Designing a minibinder against ribosomal-protein-alanine N-acetyltransferase from Bacillales

Target sequence: MKCEFPVITTERLVLRKMVATDSKDMLEYFSDEQVMKFYGLSPFESEQEALDEIRWYDRIFGTDQGIRWALQTKEGKIIGSCGFHNWDQRHHRAEMGYELSRAYWGQGLMSEALAAVINYGFHTLPLNRIQALVEPENTQSLRLLEKAGFRQEGILSQYEFTSGKYDDLCMCAPVKSEYINRSQK

Starting binder sequence: MILSIKREEMDGETFWRLRLERAGLEETGYIFEYWAPNDAGEMATTYWFRASRRAGAFSTLDAALAFAQ

Predicted structure:
Amino acid sequence: MKCEFPVITTERLVLRKMVATDSKDMLEYFSDEQVMKFYGLSPFESEQEALDEIRWYDRIFGTDQGIRWALQTKEGKIIGSCGFHNWDQRHHRAEMGYELSRAYWGQGLMSEALAAVINYGFHTLPLNRIQALVEPENTQSLRLLEKAGFRQEGILSQYEFTSGKYDDLCMCAPVKSEYINRSQK
Amino acid sequence: MILSIKREEMDGETFWRLRLERAGLEETGYIFEYWAPNDAGEMATTYWFRASRRAGAFSTLDAALAFAQ
């Protein structure tokens, strides 16, 4: 039986299911080379690629392998996404992914979304471990995760082959006990 | 590396769910079918692969599976 997609409201955002009519807003941020610089995919060139991405979000939710929230402003614009994929039901862990339209950087919006999504992950799913794989050169993402309570656990050396070279990935994570202890301070 | 392949159907749509492994880390990938004109202008099945950091479109399932490796 399919669970209804959860809606989370934050100070400035509504986190909701991404739907096909959001595809043009999605294309706007996924076509930006700076947004996509460390994402692992080439910038999108067509609305069809955005519709295909939304199909992927539907399938990870429908097969219990993840959940990806659209980040909607109070004005109704979709400005990014945030959520979990590679959800391991047996081991109660998942991988976090996110992106934000460049026009909305530097305003604390992704930190606001991450806090809500991480809380949902540890208390509602529930998860014991949330992890992220981040290129070491992606200092913006590493700072964002550090503020959200992640610590760097180690380097996966030359884990990806991208643009003609091998790239390292940093494994970042909190476990639930670390998150709970930090939030009590 | 592909650890398993499962053909599934949801909401009337057929897809393939893949369990993948890279350097001891597991991930889930998907292959979807969609209908598009080929170079000859004939409607044909196209296969779209998606995992968290990789994606691609292919004319055959075998090509999509090879890319997923």

Every structure and every effect on binding described here comes from a computer model's assessment of the interface, and none has been measured.

1. Problem: How does Trp35→Glu, in the binder's third strand, compare with the starting design?

Solution: The mutation is predicted to be helpful. Neither tryptophan nor glutamate makes lasting contact with the target here, so the interface does not explain the gain. This mutant becomes the baseline, the best design so far, on which the next mutation is made.

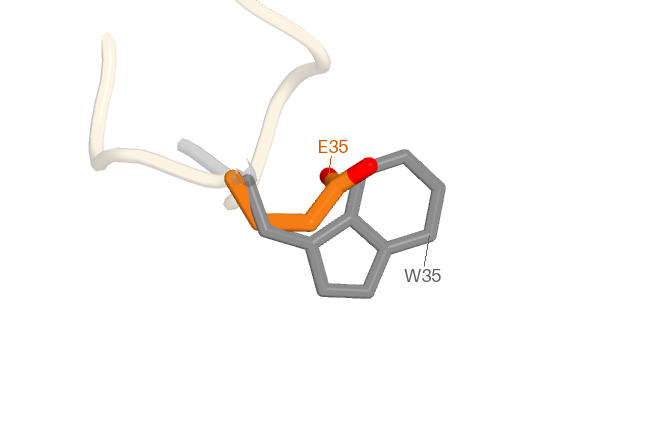
Trp35→Glu, with the old side chain gray and the new one orange; target residues, blue in the close-ups, are too distant to appear here. In every panel, a dashed line is a polar contact in that particular model; only those that persist from model to model count as bonds in the text.

2. Problem: What happens when the binder also takes Ile5→Ala in its first strand?

Solution: This change is predicted to be helpful and joins the baseline. Position 5 has no consistent contact with the target before or after. The smaller side chain might affect how the binder's own fold settles, but the contacts offer no explanation.

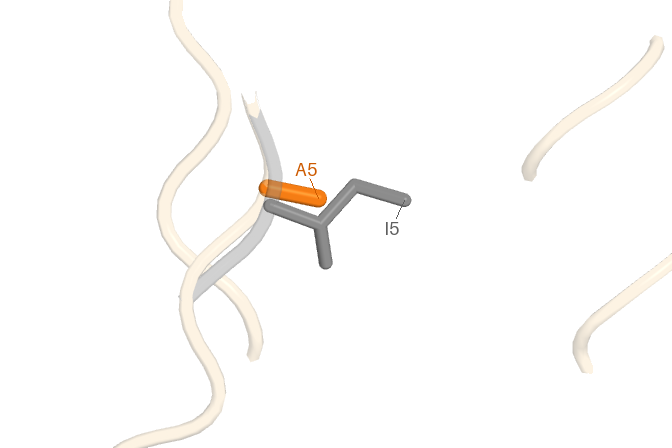
Ile5→Ala, with no target residue near enough to show.

3. Problem: What is the effect of Glu13→Asp in the binder's second strand?

Solution: It is predicted to be harmful, and the baseline stands. Glu13 forms salt bridges with target Arg55 and Arg59 and also lies against Arg55. Aspartate, one carbon shorter, keeps the bridges but loses that close fit. Binder Arg22 and Tyr34 stop resting on target Tyr159 and Arg55, respectively, although binder Glu33 gains a backbone hydrogen bond to Arg55. Side-chain length appears to matter even when charge is preserved.

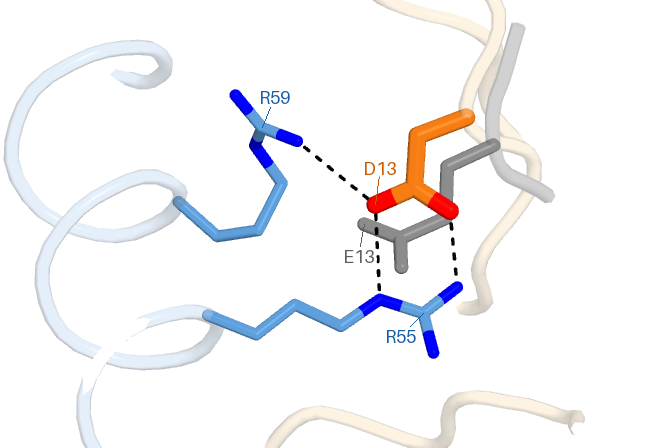
Glu13→Asp beside target Arg55 and Arg59.

4. Problem: How does the binder fare with Glu13→Gln at the same position?

Solution: This mutant is also predicted to be harmful and is dropped. Glutamine has the length of glutamate without its charge. A hydrogen bond to target Arg59 replaces the salt bridges and the fit against Arg55, and binder Arg22 again loses its snug contact with target Tyr159. Taken with the aspartate result, this suggests that the arginines call for both reach and negative charge at position 13.

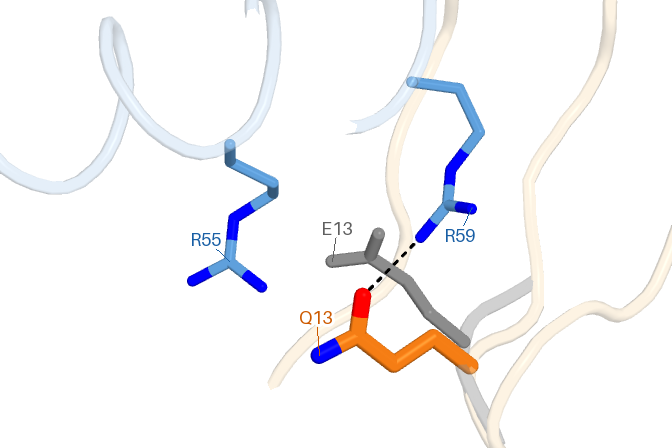
Glu13→Gln with target Arg55 and Arg59.

5. Problem: What does Phe15→Glu, in the binder's second strand, do?

Solution: The change is predicted to be very harmful, so Phe15 stays. Its ring rests on target Arg59 and Thr63. Glutamate still touches Arg59 and forms a salt bridge with it, but leaves Thr63. Binder Glu13 loses its own bridge to Arg59, Met10 parts from target Gly62, and Arg17 loses a hydrogen bond to the Thr63 backbone. New hydrogen bonds from binder Ser52 and Arg53 do not compensate. The added acid may compete for an arginine that already has a partner, while giving up useful nonpolar surface.

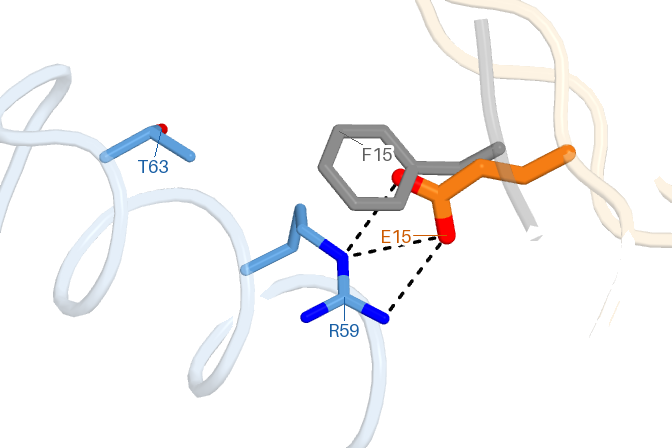
Phe15→Glu next to target Arg59 and Thr63.

6. Problem: How does Ala57→Lys, in the binder's fifth strand, affect the design?

Solution: The lysine is predicted to be helpful and enters the baseline. Alanine has no sustained contact with the target, whereas the long, positively charged lysine forms a salt bridge with target Asp52. Binder Trp48 also settles against target Arg55, while Tyr34 loses some contact with Asp52. The gain plausibly comes from pairing a target acid through a previously unused position.

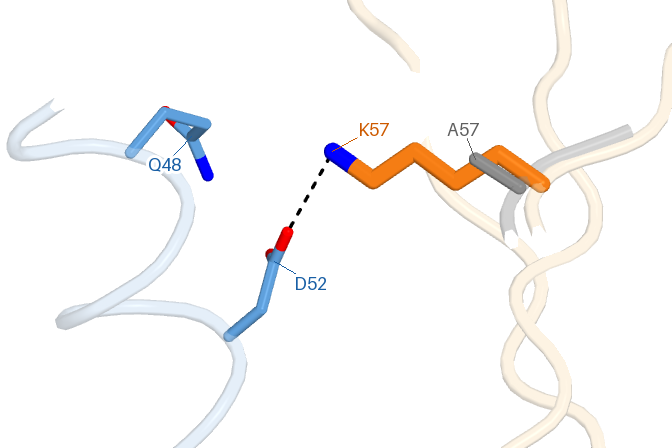
Ala57→Lys near target Gln48 and Asp52.

7. Problem: What follows from Tyr34→Leu in the binder's third strand?

Solution: The swap is predicted to be harmless but brings no clear gain, so the baseline keeps tyrosine. Tyr34 hydrogen-bonds to target Asp52 and leans on Arg55. Leucine, lacking a hydroxyl, retains only the Arg55 contact. The hydrogen bond seems dispensable, perhaps because binder Lys57 already engages Asp52.

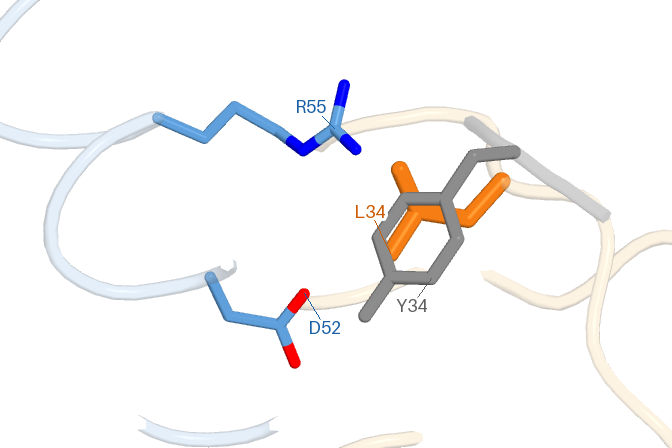
Tyr34→Leu alongside target Asp52 and Arg55.

8. Problem: How does Arg50→Thr, in the binder's fourth strand, turn out?

Solution: It is predicted to be strongly harmful and is discarded. Arg50 forms a salt bridge with target Glu53 and lies against Trp56. The short, neutral threonine still touches Trp56 but cannot make the bridge. Binder Trp48 also loses Trp56, Tyr34 loses target Arg55, and Arg17 loses its hydrogen bond to the target's Thr63 backbone. The arginine probably helps hold the whole sheet in place.

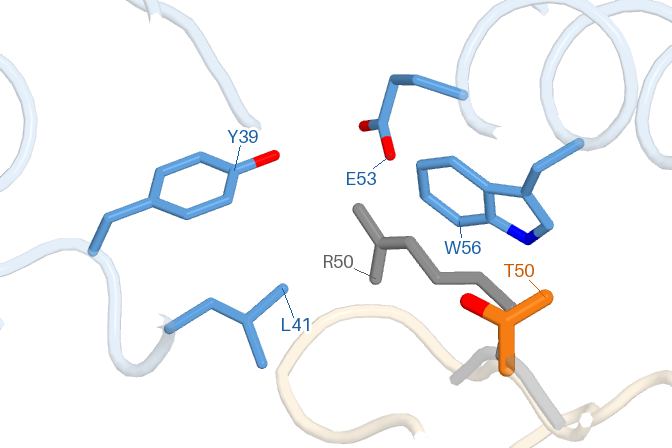
Arg50→Thr among target Tyr39, Leu41, Glu53 and Trp56.

9. Problem: What does Phe15→Glu do now that the binder carries Lys57?

Solution: Once more it is predicted to be very harmful, and the baseline is unchanged. This time Glu15 forms salt bridges with both target Arg55 and Arg59, yet the ring's contact with Thr63 is still lost. Binder Glu13 again gives up its bridge to Arg59, and Met10 and Tyr34 pull away from target Gly62 and Arg55, respectively. New salt bridges seem a poor trade when they displace established contacts.

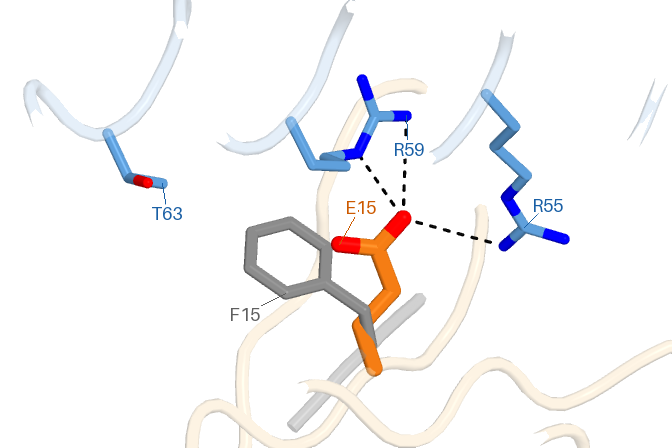
Phe15→Glu with target Arg55, Arg59 and Thr63.

10. Problem: What is the outcome of Asp11→Glu, in the loop between the binder's first two strands?

Solution: The longer acid is predicted to be harmless, with no real advantage, and Asp11 is retained. Either residue forms a salt bridge with target Arg59. Unlike strand position 13, this loop may be flexible enough to accommodate either length.

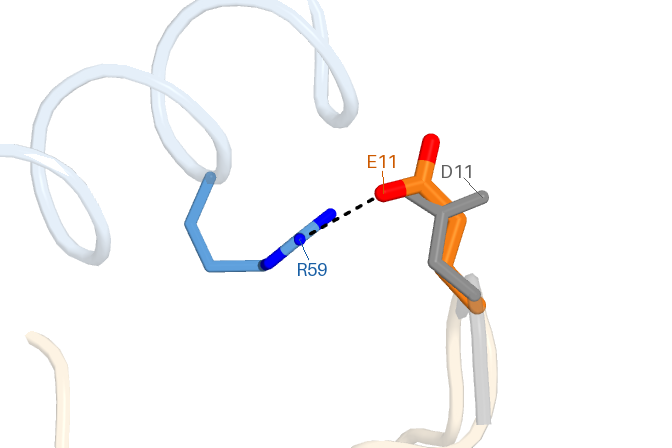
Asp11→Glu beside target Arg59.

11. Problem: How does the design respond to Trp48→His in the binder's fourth strand?

Solution: Histidine is predicted to be harmful and is not kept. The broad tryptophan ring spans target Asp52, Arg55 and Trp56, whereas histidine only grazes Asp52. Binder Glu13 also stops lying against Arg55. A small, more polar ring seems unable to cover this stretch of target helix.

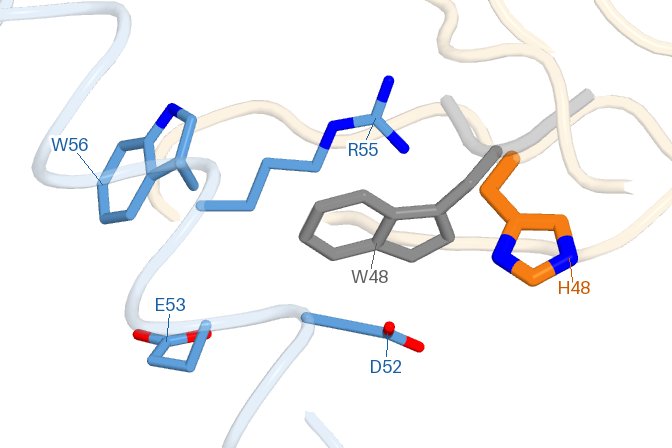
Trp48→His facing target Asp52, Glu53, Arg55 and Trp56.

12. Problem: What happens when the binder takes Phe15→Ser?

Solution: This mutation is predicted to be harmful, though less so than glutamate, and phenylalanine remains. Serine offers a hydrogen bond to target Arg59 in place of the ring's broad contact with Arg59 and Thr63. Binder Asp11 loses its bridge to Arg59, and Arg17 no longer rests on Thr63. Both polar replacements forfeit the ring, suggesting that its nonpolar bulk matters here.

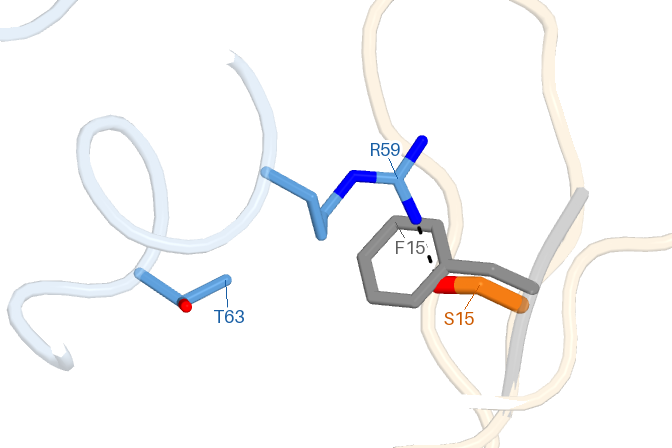
Phe15→Ser near target Arg59 and Thr63.

13. Problem: What does Ala51→Tyr, in the binder's fourth strand, do?

Solution: Tyrosine is predicted to be harmful, so the baseline keeps alanine. Ala51 just brushes target Trp56, and tyrosine only skims Asn86. The larger changes lie elsewhere. Binder Arg22 gains a salt bridge with target Glu95, but it and Leu25 lose contacts with target Tyr159. Binder Glu27 meets target Asn86 and approaches the like-charged Glu95, while Arg17 loses its hydrogen bond to the target's Thr63 backbone. The bulky ring may shift the binder's position.

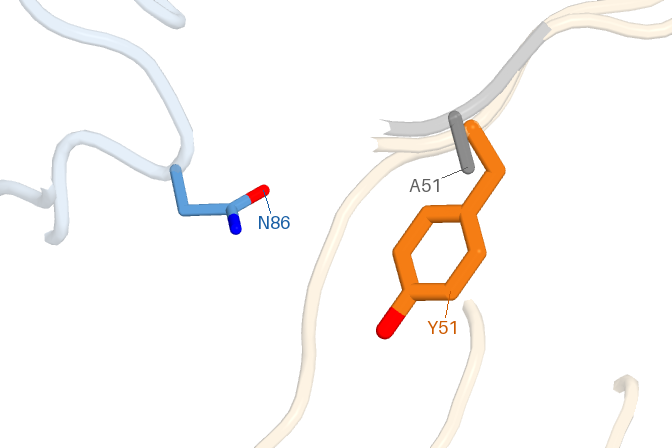
Ala51→Tyr with target Asn86.

14. Problem: How does Phe32→Ile, in the binder's third strand, compare with the baseline?

Solution: It is predicted to be harmless, though no better, and is not adopted. Phenylalanine sits against target Arg55, Trp56 and Arg59, and isoleucine keeps only the arginines. Binder Asp11 nears the like-charged target Asp58, Arg17 loses its hydrogen bond to the target's Thr63 backbone, and Trp48 leaves Arg55. Despite these losses, a smaller hydrophobic side chain appears sufficient.

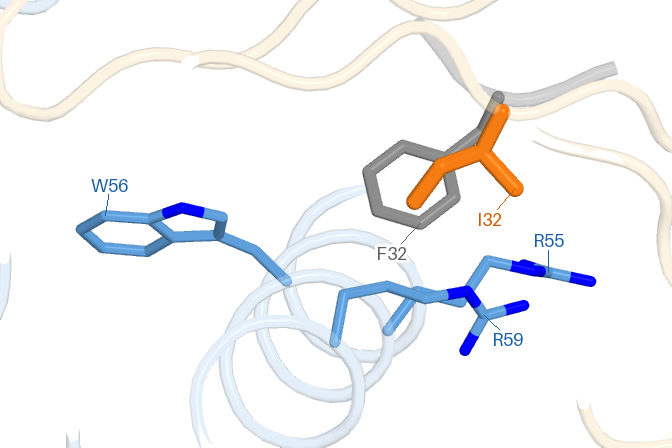
Phe32→Ile against target Arg55, Trp56 and Arg59.

15. Problem: What is the effect of Arg22→His in the binder's second strand?

Solution: The mutation is predicted to be harmless, leaving the design about level, and the baseline keeps arginine. Both residues hydrogen-bond to target Tyr159 through their backbone. Histidine also rests against Tyr159 and hydrogen-bonds to its backbone, without evident benefit. The main chain may be doing most of the work.

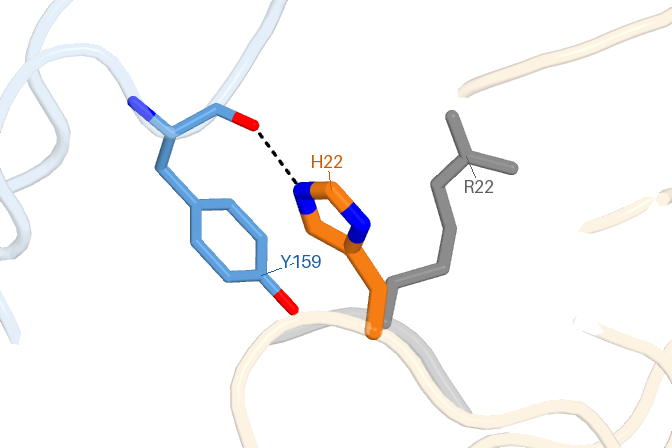
Arg22→His beside target Tyr159.

16. Problem: How does the binder fare with Arg50→Val?

Solution: Valine is predicted to be severely harmful, and Arg50 stays. Like threonine, it touches target Trp56 but loses the salt bridge to Glu53. Binder Ser52 gains contact with Trp56 as Phe32 loses it, and hydrogen bonds from binder Arg17 to target Thr63 and from Tyr34 to Asp52 disappear. Short side chains do badly whether polar or nonpolar, which points to arginine's reach and charge.

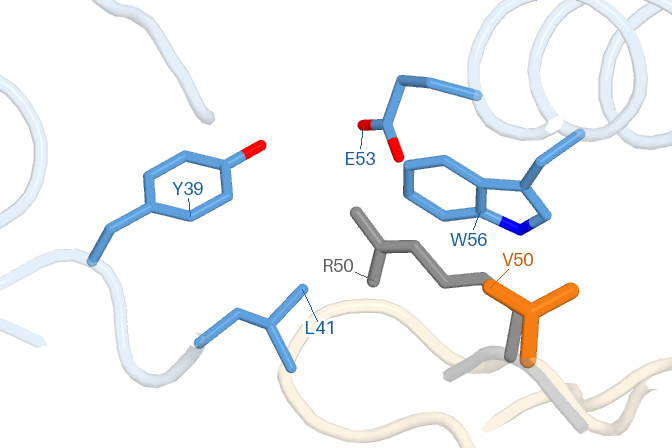
Arg50→Val among target Tyr39, Leu41, Glu53 and Trp56.

The best design overall is mutant 6, which combines Trp35→Glu, Ile5→Ala and Ala57→Lys. It is predicted to be much better than the starting design, and its interface is modelled with confidence.

Final binder sequence: MILSAKREEMDGETFWRLRLERAGLEETGYIFEYEAPNDAGEMATTYWFRASRRAGKFSTLDAALAFAQ

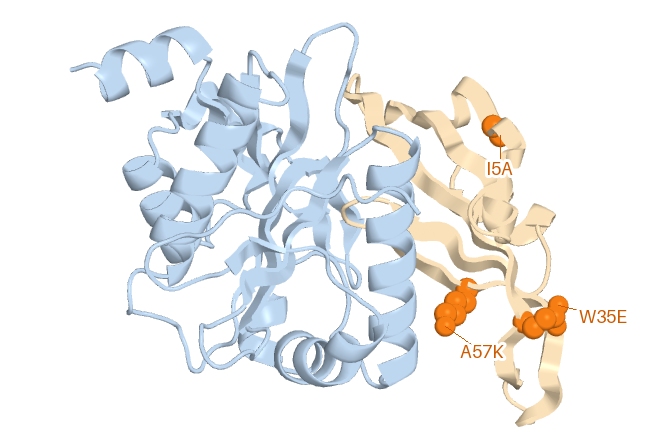
The final complex, with the target pale blue, the binder pale orange and the side chains changed from the start as orange spheres.

Against this target, the predictions favor a binder sheet that covers the helical surface from Asp52 to Thr63 and complements its charges. Binder Arg50 and Lys57 supply long, positive side chains for target Glu53 and Asp52. Target Arg55 and Arg59 are best met by glutamate at binder position 13, with either acid at 11. Large rings are preferred at 15, over target Arg59 and Thr63, and at 48, over Asp52, Arg55 and Trp56. Binder Tyr30, Thr28 and Arg53 also contact the target, but their importance is untested.

Positions 32 and 34 tolerate smaller hydrophobic residues, and 22 accepts histidine. Glu35 and Ala5 are favored for reasons the contacts do not reveal. The predictions argue against short, neutral residues at 50, polar replacements at 15, a shorter or uncharged residue at 13, a smaller ring at 48 and a bulky one at 51.